The target is HrpB1, a protein from Comamonadaceae; the sequence used here may represent just one of its domains.

Target sequence: MTPKISRREVVAGLINLATKAVELELTDDAAEILQGARILRPRMVELDLLEGWICIQRGQVEECIRLMRNVEGSPTHWGMAKALMARCQRFMRDPAWRANAEEVLAGCTDPTALYLVQQLFAQAGDADGHTAGQDNASQESGETPDPQSTFRPRKFAPVDPLTNPFVFQLRA

The site comprises the target's N-terminal segment and an adjoining helical surface, where hydrophobic side chains lie beside charged ones. An 82-residue minibinder meets it mainly through two helices.

Starting binder sequence: MPNRREFRDPDGNKKVVIEEDPDDPNIIRIELPDGEVYEFDFGSDKKIFQEILETLIELIPQLGFRKLIEVVFFLLLLLLVD

Backbone model:
Amino acid sequence: MTPKISRREVVAGLINLATKAVELELTDDAAEILQGARILRPRMVELDLLEGWICIQRGQVEECIRLMRNVEGSPTHWGMAKALMARCQRFMRDPAWRANAEEVLAGCTDPTALYLVQQLFAQAGDADGHTAGQDNASQESGETPDPQSTFRPRKFAPVDPLTNPFVFQLRA
Amino acid sequence: MPNRREFRDPDGNKKVVIEEDPDDPNIIRIELPDGEVYEFDFGSDKKIFQEILETLIELIPQLGFRKLIEVVFFLLLLLLVD
């Protein structure tokens, strides 16, 4: 007697739906969907990442940093965690952001995390952002058709990537 | 007991109806506001839930995001409860 659908597939769909809510700036709706997903999979690291995005939209940068410390140990998501921490720390003018951002540049292959830290260096006015600016063209690949997933939020009037570079879908 | 539920926008003009087939609980029918009915067979164990979500997301302008969440959670009750 198994359910018609696995909890894993449900949570993946709820993450996609919450990501859509974040793109529409419906932050409270996104948080509610995330609560539902957390009931089904309480310790899923991808939920902590999405909650970090929600915290940033709410201006809760210290909460985001705290959440991302739970993600730093993930072999899959550590780079994104450090990129989000760096963004929050830079907003707080905490110089520790540079160490996190440089770890991402040195070891992370996630193009979203790399894009974020490259933008942080460019905004700080440091010369370290030169090679980062050349990778902006690669972020377009996330919109091409993808046989892995049928859930791709098409278009909304998306905000400037510098203001919301975290609209990319999390993998479940 | 019939597992059928209607979800309407605040003005009552546009609706989504979710109905479980009375003879085969793996079959879920979804009626969209334009009257079109889609039938999904969850017994095939495919990524049907993701396809339903993409379809429902296109209804955000008609129903609003809040009503969409209610539709999705009712669908999850049907799919997760044996």
């Amino acid at each position: 007697m198994t359910p018609k659908i696995s909890r894993r597939e449900v949570v993946a769909g709820l993450i996609n739906l919450a990501t859509k809510a974040v793109e529409l700036e419906l932050t409270d709706d996104a948080a509610e969907i995330l609560q539902g997903a957390r009931i089904l999979r309480p310790r899923m690291v991808e939920l902590d990442l999405l909650e970090g995005w929600i915290c940033i939209q709410r201006g809760q940068v210290e909460e985001c940093i705290r959440l991302m410390r739970n993600v730093e140990g993930s072999p899959t998501h550590w780079g994104m965690a450090k990129a989000l921490m760096a963004r929050c720390q830079r907003f707080m003018r905490d110089p520790a952001w540079r160490a996190n951002a440089e770890e991402v540049l040195a070891g992370c292959t996630d193009p979203t995390a790399l894009y974020l830290v490259q933008q942080l260096f460019a905004q700080a006015g440091d010369a370290d952002g030169h090679t980062a600016g050349q990778d902006n063209a690669s972020q377009e690949s996330g919109e091409t058709p993808d046989p892995q997933s049928t859930f791709r939020p098409r278009k909304f009037a998306p905000v400037d990537p510098l203001t919301n570079p975290f609209v990319f879908q999390l993998r479940a | 007991m019939p597992n059928r539920r209607e979800f309407r926008d605040p003005d009552g003009n546009k609706k989504v109806v979710i109905e479980e087939d009375p003879d085969d609980p793996n079959i879920i029918r979804i009626e969209l506001p334009d009257g079109e009915v889609y039938e999904f067979d969850f017994g095939s164990d495919k990524k049907i839930f993701q396809e339903i979500l993409e379809t429902l997301i296109e209804l955000i302008p008609q129903l609003g995001f809040r009503k969409l969440i209610e539709v999705v959670f009712f669908l999850l009750l049907l799919l997760l409860v044996d």

All structures and binding effects described here are computed, not measured. Each trial modifies the incumbent, the best design up to that point. Residues belong to the binder unless assigned to the target.

Trial 1 places isoleucine at Glu54, a first-helix residue with no lasting target contact, and serine at Asp82, which grazes target Met1, Thr2 and Pro3. The pair is predicted to make the binder inferior to the incumbent and is dropped. The variant cannot be placed reliably, and the sparse original contacts do not explain why.

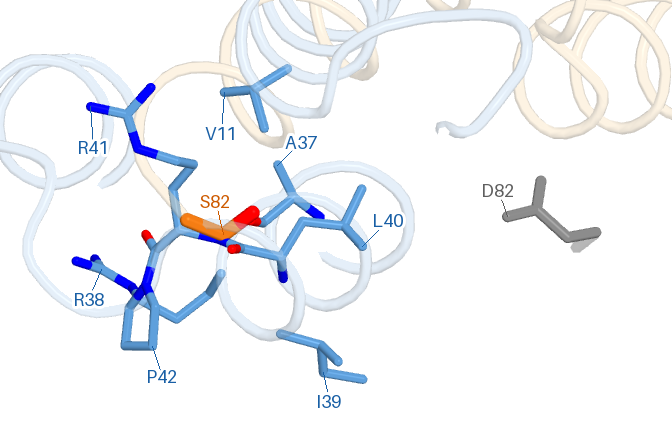
Serine in place of Asp82, overlaid on the earlier pose near target Val11 and Ala37 to Pro42, with the old side chain gray, the new one orange and target residues blue. Only one of the repeated predictions is pictured each time, with dashes for its possible hydrogen bonds; the description keeps to bonds found in a majority of the models.

Trial 2 alters two loops, with threonine in place of Pro25, which brushes target Lys4, and asparagine in place of Lys47, which has no steady partner. Predicted association seems to improve, and this design becomes the incumbent. Thr25 makes a backbone hydrogen bond to target Lys4, while Asn47 lightly touches target Glu9. The new bond may help, although the replacements are not tested separately.

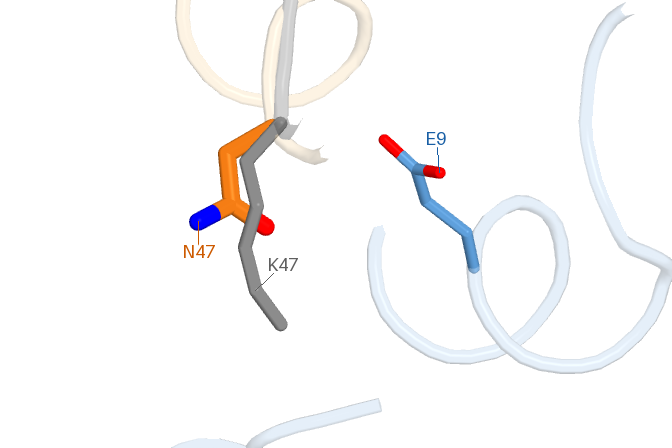
Asparagine in place of Lys47, beside target Glu9.

Trial 3 puts tyrosine in place of Phe73, a second-helix residue in faint contact with target Leu14. The replacement is predicted to be strongly favorable for binding and is retained. Tyr73 instead lies lightly against target Glu32 and Ile33. A hydroxyl plausibly suits this partly polar edge, but such slight contacts do not explain the size of the gain.

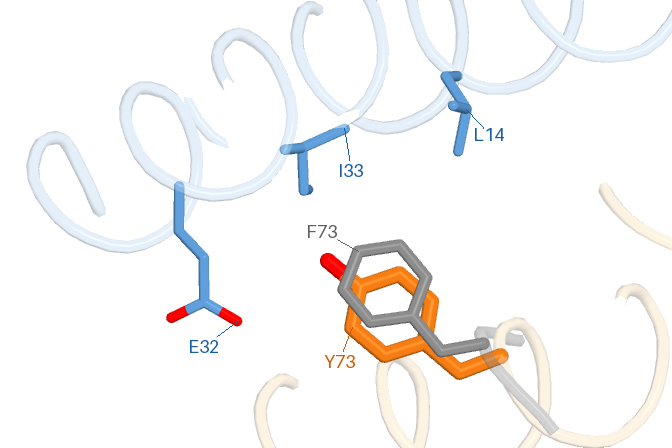
Tyrosine in place of Phe73, with target Leu14, Glu32 and Ile33.

Trial 4 substitutes asparagine for Glu20 and phenylalanine for both Arg66 and Leu79. Glu20, on a strand, forms a salt bridge with target Lys4, and Arg66, on the second helix, with target Asp29 and Glu32. Leu79 packs against target Lys4 and Ile5 and shares a backbone hydrogen bond with that lysine. The modelled binder is far inferior to the incumbent, which stands. No dependable pose emerges; lost charge pairing and crowding by the ring at position 79 are both possible causes.

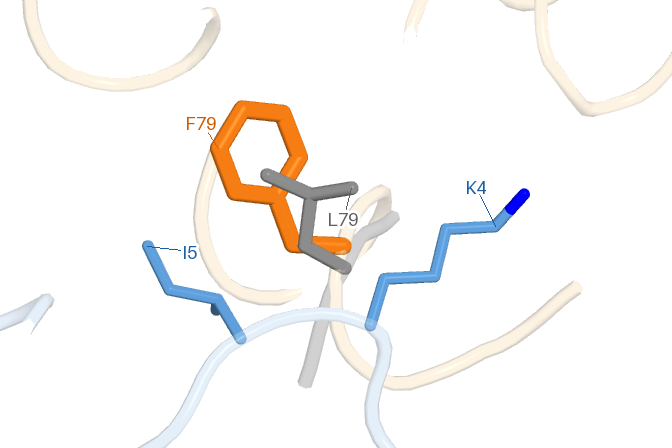
Phenylalanine in place of Leu79, with target Lys4 and Ile5.

Trial 5 introduces glutamate in place of Asn26, a loop residue grazing target Lys4, isoleucine in place of Leu79, and arginine in place of Phe65, which rests on target Leu17, Ala21, Leu26, Asp29 and Ile33. Computed association deteriorates sharply, and the set is discarded. The variant's placement is uncertain. Putting a charge into the largely hydrophobic seat of Phe65 is a likely cost, though not an isolated one.

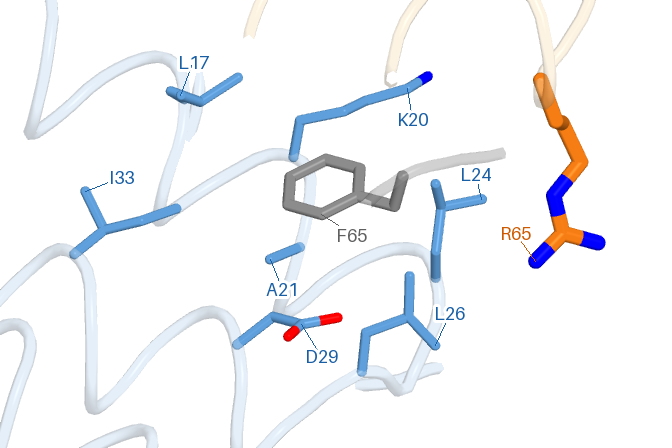
Arginine in place of Phe65, overlaid on the earlier pose among target Leu17, Ala21, Leu26, Asp29 and Ile33.

Trial 6 tests glutamate in place of Lys46, a loop residue without a persistent target contact. The replacement is predicted to be neutral for binding and is not kept. Glu46 only skims target Glu9, so the position is probably too peripheral for its charge to matter much.

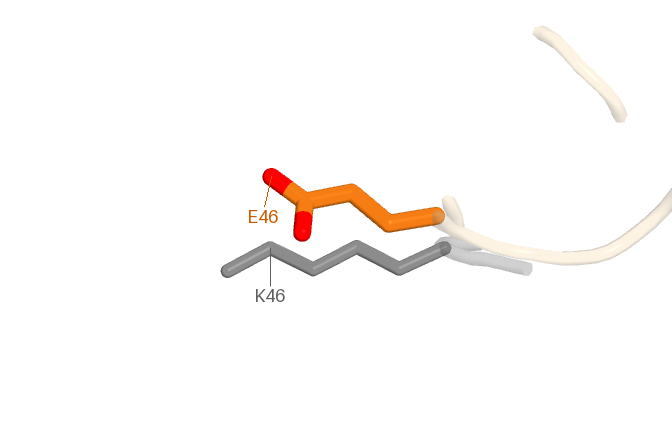
Glutamate in place of Lys46, with no target residue near enough to draw.

Trial 7 puts glutamine in place of both Glu20, the salt-bridge partner of target Lys4, and Leu78, a second-helix residue with a backbone hydrogen bond to that lysine. The resulting binder is expected to be inferior to the incumbent and is set aside. Both glutamines merely brush target Lys4. Losing these polar links with nothing in exchange may loosen the hold on the target's N-terminus.

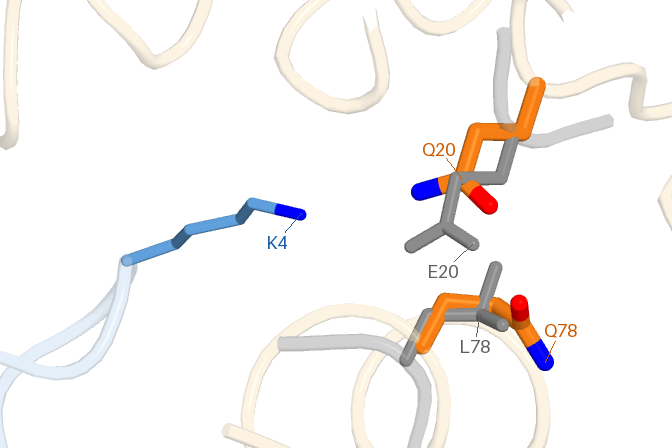
Glutamine in place of Glu20 and Leu78, around target Lys4.

Trial 8 places isoleucine at Leu76, which packs against target Val10, and alanine at Leu79, the contact for target Lys4 and Ile5. Association seems to deteriorate greatly in the prediction, so the incumbent remains. No trustworthy complex is obtained. Alanine removes hydrophobic surface and isoleucine branches nearer the backbone, and either could spoil the second helix's fit.

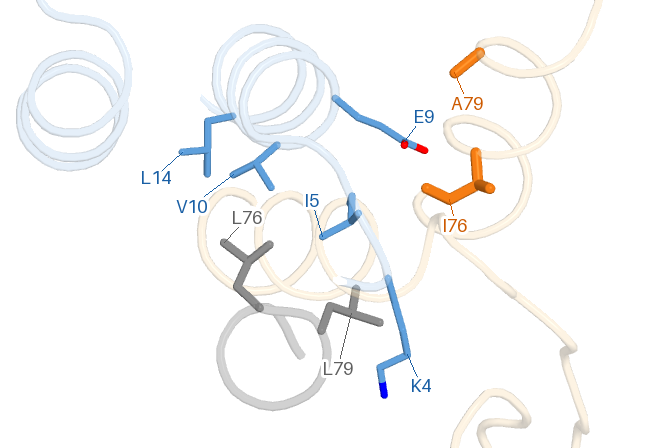
Isoleucine in place of Leu76 and alanine in place of Leu79, overlaid on the earlier pose near target Lys4, Ile5 and Val10.

Trial 9 tests threonine in place of Gln50, a first-helix residue hydrogen-bonded to the backbone of target Glu9. The replacement is computed to be unfavorable for binding and is rejected. Thr50 keeps no steady target contact, probably because it is too short to span the gap.

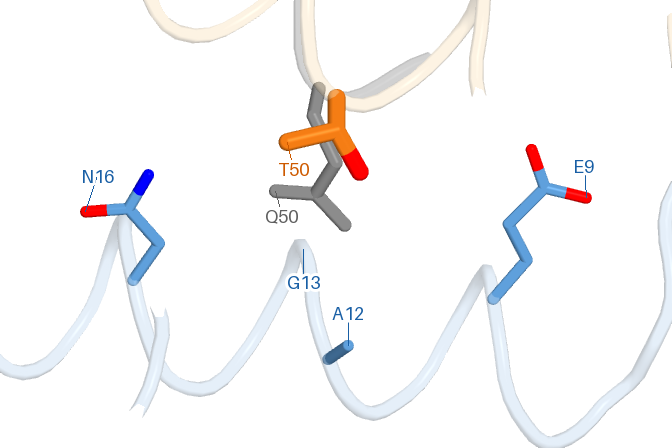
Threonine in place of Gln50, with target Glu9, Ala12, Gly13 and Asn16.

Trial 10 combines serine in place of Phe49, which covers target Ile5, Val10 and Gly13 from the first helix, with glutamine in place of Arg66, the partner of target Asp29 and Glu32. Predicted binding is far inferior to the incumbent's, and neither is kept. The pose is unresolved. Removing both a large hydrophobic contact and a complementary charge plausibly weakens both ends of the interface.

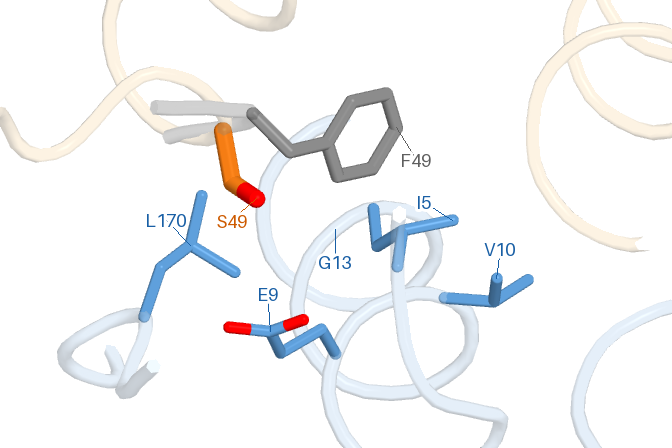
Serine in place of Phe49, with target Ile5, Val10 and Gly13.

Trial 11 introduces histidine in place of Asn47, which grazes target Glu9, and glutamate in place of the salt-bridging Arg66. Modelled association deteriorates markedly, and the incumbent is unchanged. No reliable arrangement is found. Target Asp29 and Glu32 would face another acid with no positive partner left, a likely penalty, although His47 may contribute.

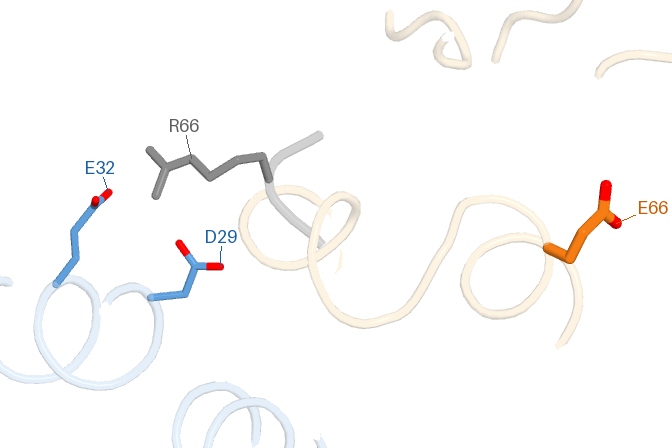
Glutamate in place of Arg66, overlaid on the earlier pose beside target Asp29 and Glu32.

Trial 12 places leucine at Asn26, in light contact with target Lys4, and phenylalanine at Leu76, which lies against target Val10. The pair is predicted to be highly unfavorable for binding and is dropped. The variant has no well-defined pose. An aromatic ring may be too bulky at position 76, but an effect of Leu26 cannot be excluded.

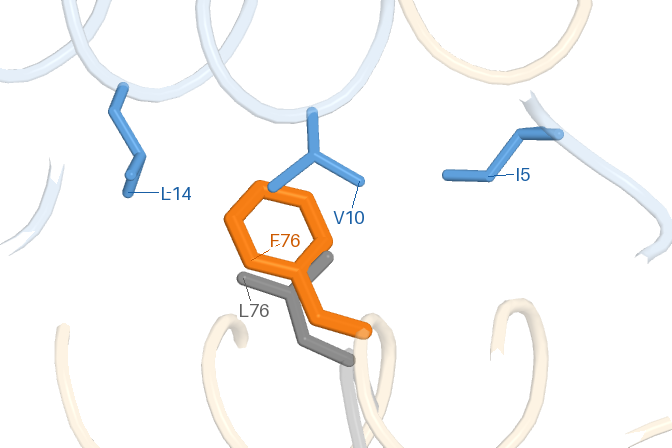
Phenylalanine in place of Leu76, with target Ile5, Val10 and Leu14.

Trial 13 tests glutamate in place of the terminal Asp82, which just reaches target Met1. The binder is expected to be on par with the incumbent, and aspartate stays. The longer Glu82 packs against target Met1, Thr2 and Pro3, but contacts between presumably mobile chain ends may add little.

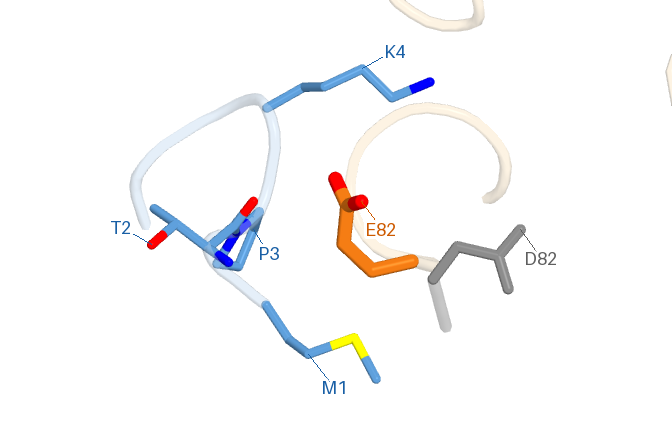
Glutamate in place of Asp82, with target Met1, Thr2, Pro3 and Lys4.

Trial 14 substitutes isoleucine for Glu20, tyrosine for Phe49 and histidine for Tyr73. The old residues respectively pair with target Lys4, cover target Ile5, Val10 and Gly13, and skim target Glu32 and Ile33. Predicted association deteriorates severely, and all are discarded. The binder cannot be positioned with confidence. A hydroxyl may fit poorly in the nonpolar surroundings of position 49, but the other replacements could equally be responsible.

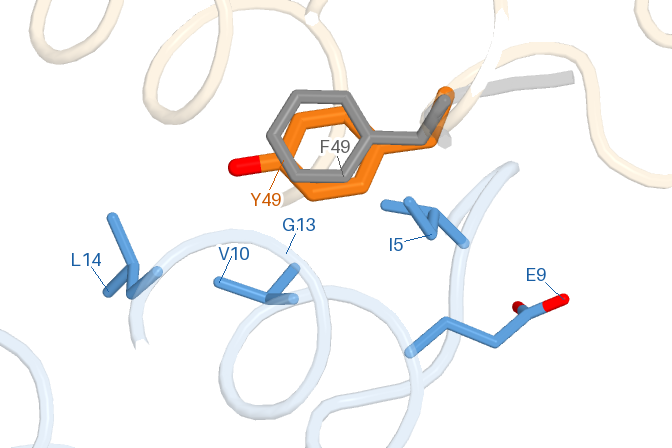
Tyrosine in place of Phe49, with target Ile5, Val10, Gly13 and Leu14.

Trial 15 puts valine in place of Leu53, glutamate in place of Arg66 and lysine in place of Ile69. Leu53 lies on target Gly13, Arg66 pairs with target Asp29 and Glu32, and Ile69 packs against target Asp29 and Ile33. The combination is computed to be favorable for binding and becomes the incumbent. Lys69 takes over the salt bridges and packs against target Glu32 and Ile33. Val53 contacts target Gly13 and Leu17, and Tyr73 gains a hydrogen bond to target Glu32. Glu66 sits near the like-charged target Asp29, so the contrast with trial 11 suggests that it is tolerated when another residue supplies the positive charge.

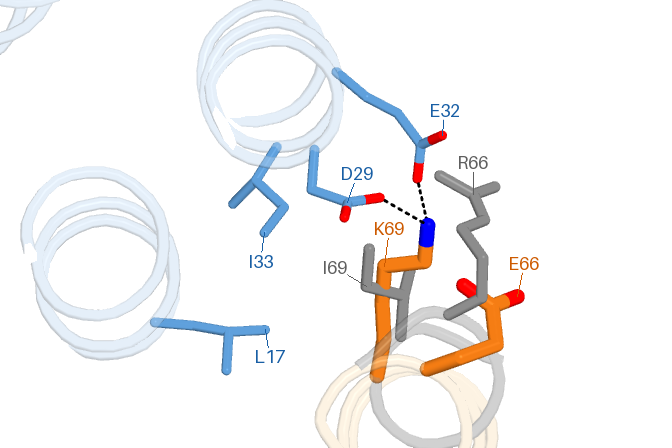
Lysine in place of Ile69 and glutamate in place of Arg66, with target Leu17, Asp29, Glu32 and Ile33.

Trial 16 places glutamate at Lys46, now grazing target Glu9, and phenylalanine at Leu80, which brushes target Ile5 and Val10 from the second helix. The modelled binder is on par with the incumbent and is not adopted. Glu46 remains marginal, while Phe80 packs against target Pro3, Ile5, Arg7, Val10 and Leu40, and Phe42 reaches target Ile5. Target Lys4 gains a backbone hydrogen bond with Leu79 but loses its bonds to Glu20, Thr25 and Leu78. These gains and losses may cancel.

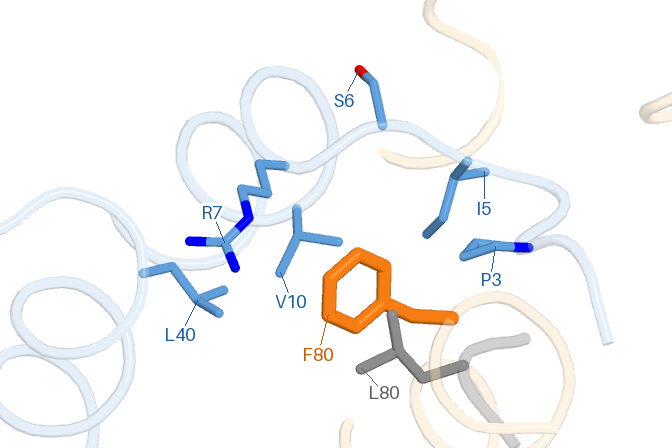
Phenylalanine in place of Leu80, with target Pro3, Ile5, Arg7, Val10 and Leu40.

Trial 17 pairs glutamate in place of Lys46, still near target Glu9, with asparagine in place of Asp82, which in this incumbent forms a salt bridge with target Lys4. Predicted association seems to hold, and the incumbent stays. Glu46 again makes little contact, Asn82 rests on target Met1, and Thr25 gains a hydrogen bond to target Lys4, perhaps offsetting the lost bridge.

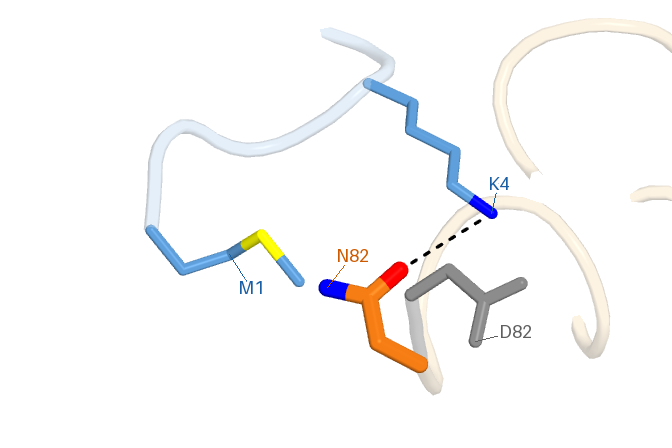
Asparagine in place of Asp82, with target Met1 and Lys4.

The best design overall is that of trial 15, predicted to bind far better than the start. It carries Thr25, Asn47, Val53, Glu66, Lys69 and Tyr73.

Final binder sequence: MPNRREFRDPDGNKKVVIEEDPDDTNIIRIELPDGEVYEFDFGSDKNIFQEIVETLIELIPQLGFEKLKEVVYFLLLLLLVD

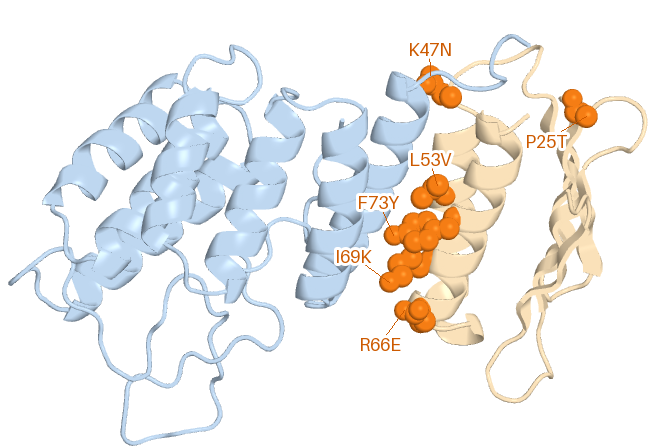
The final complex, with the target pale blue, the binder pale orange and side chains that differ from the start as orange spheres.

The predictions favor hydrophobic coverage of target Ile5, Val10, Gly13, Leu17 and Ile33, supplied by Phe49, Val53, Ile57, Phe65, Leu68, Val72, Leu76 and Leu79. Changes in size or polarity at positions 49, 65, 76 and 79 appear best avoided, although each was tested only alongside other replacements. Target Asp29 and Glu32 call for a positive partner, from Arg66 or Lys69, and an uncompensated acid there is disfavored. Tyrosine at position 73 gives the clearest individual predicted gain, and position 50 prefers the reach of glutamine to threonine. Target Lys4 suits an acidic partner and backbone hydrogen bonds, which seem dispensable only when other contacts replace them. Charge reversal at position 46 and conservative replacements at position 82 make little computed difference.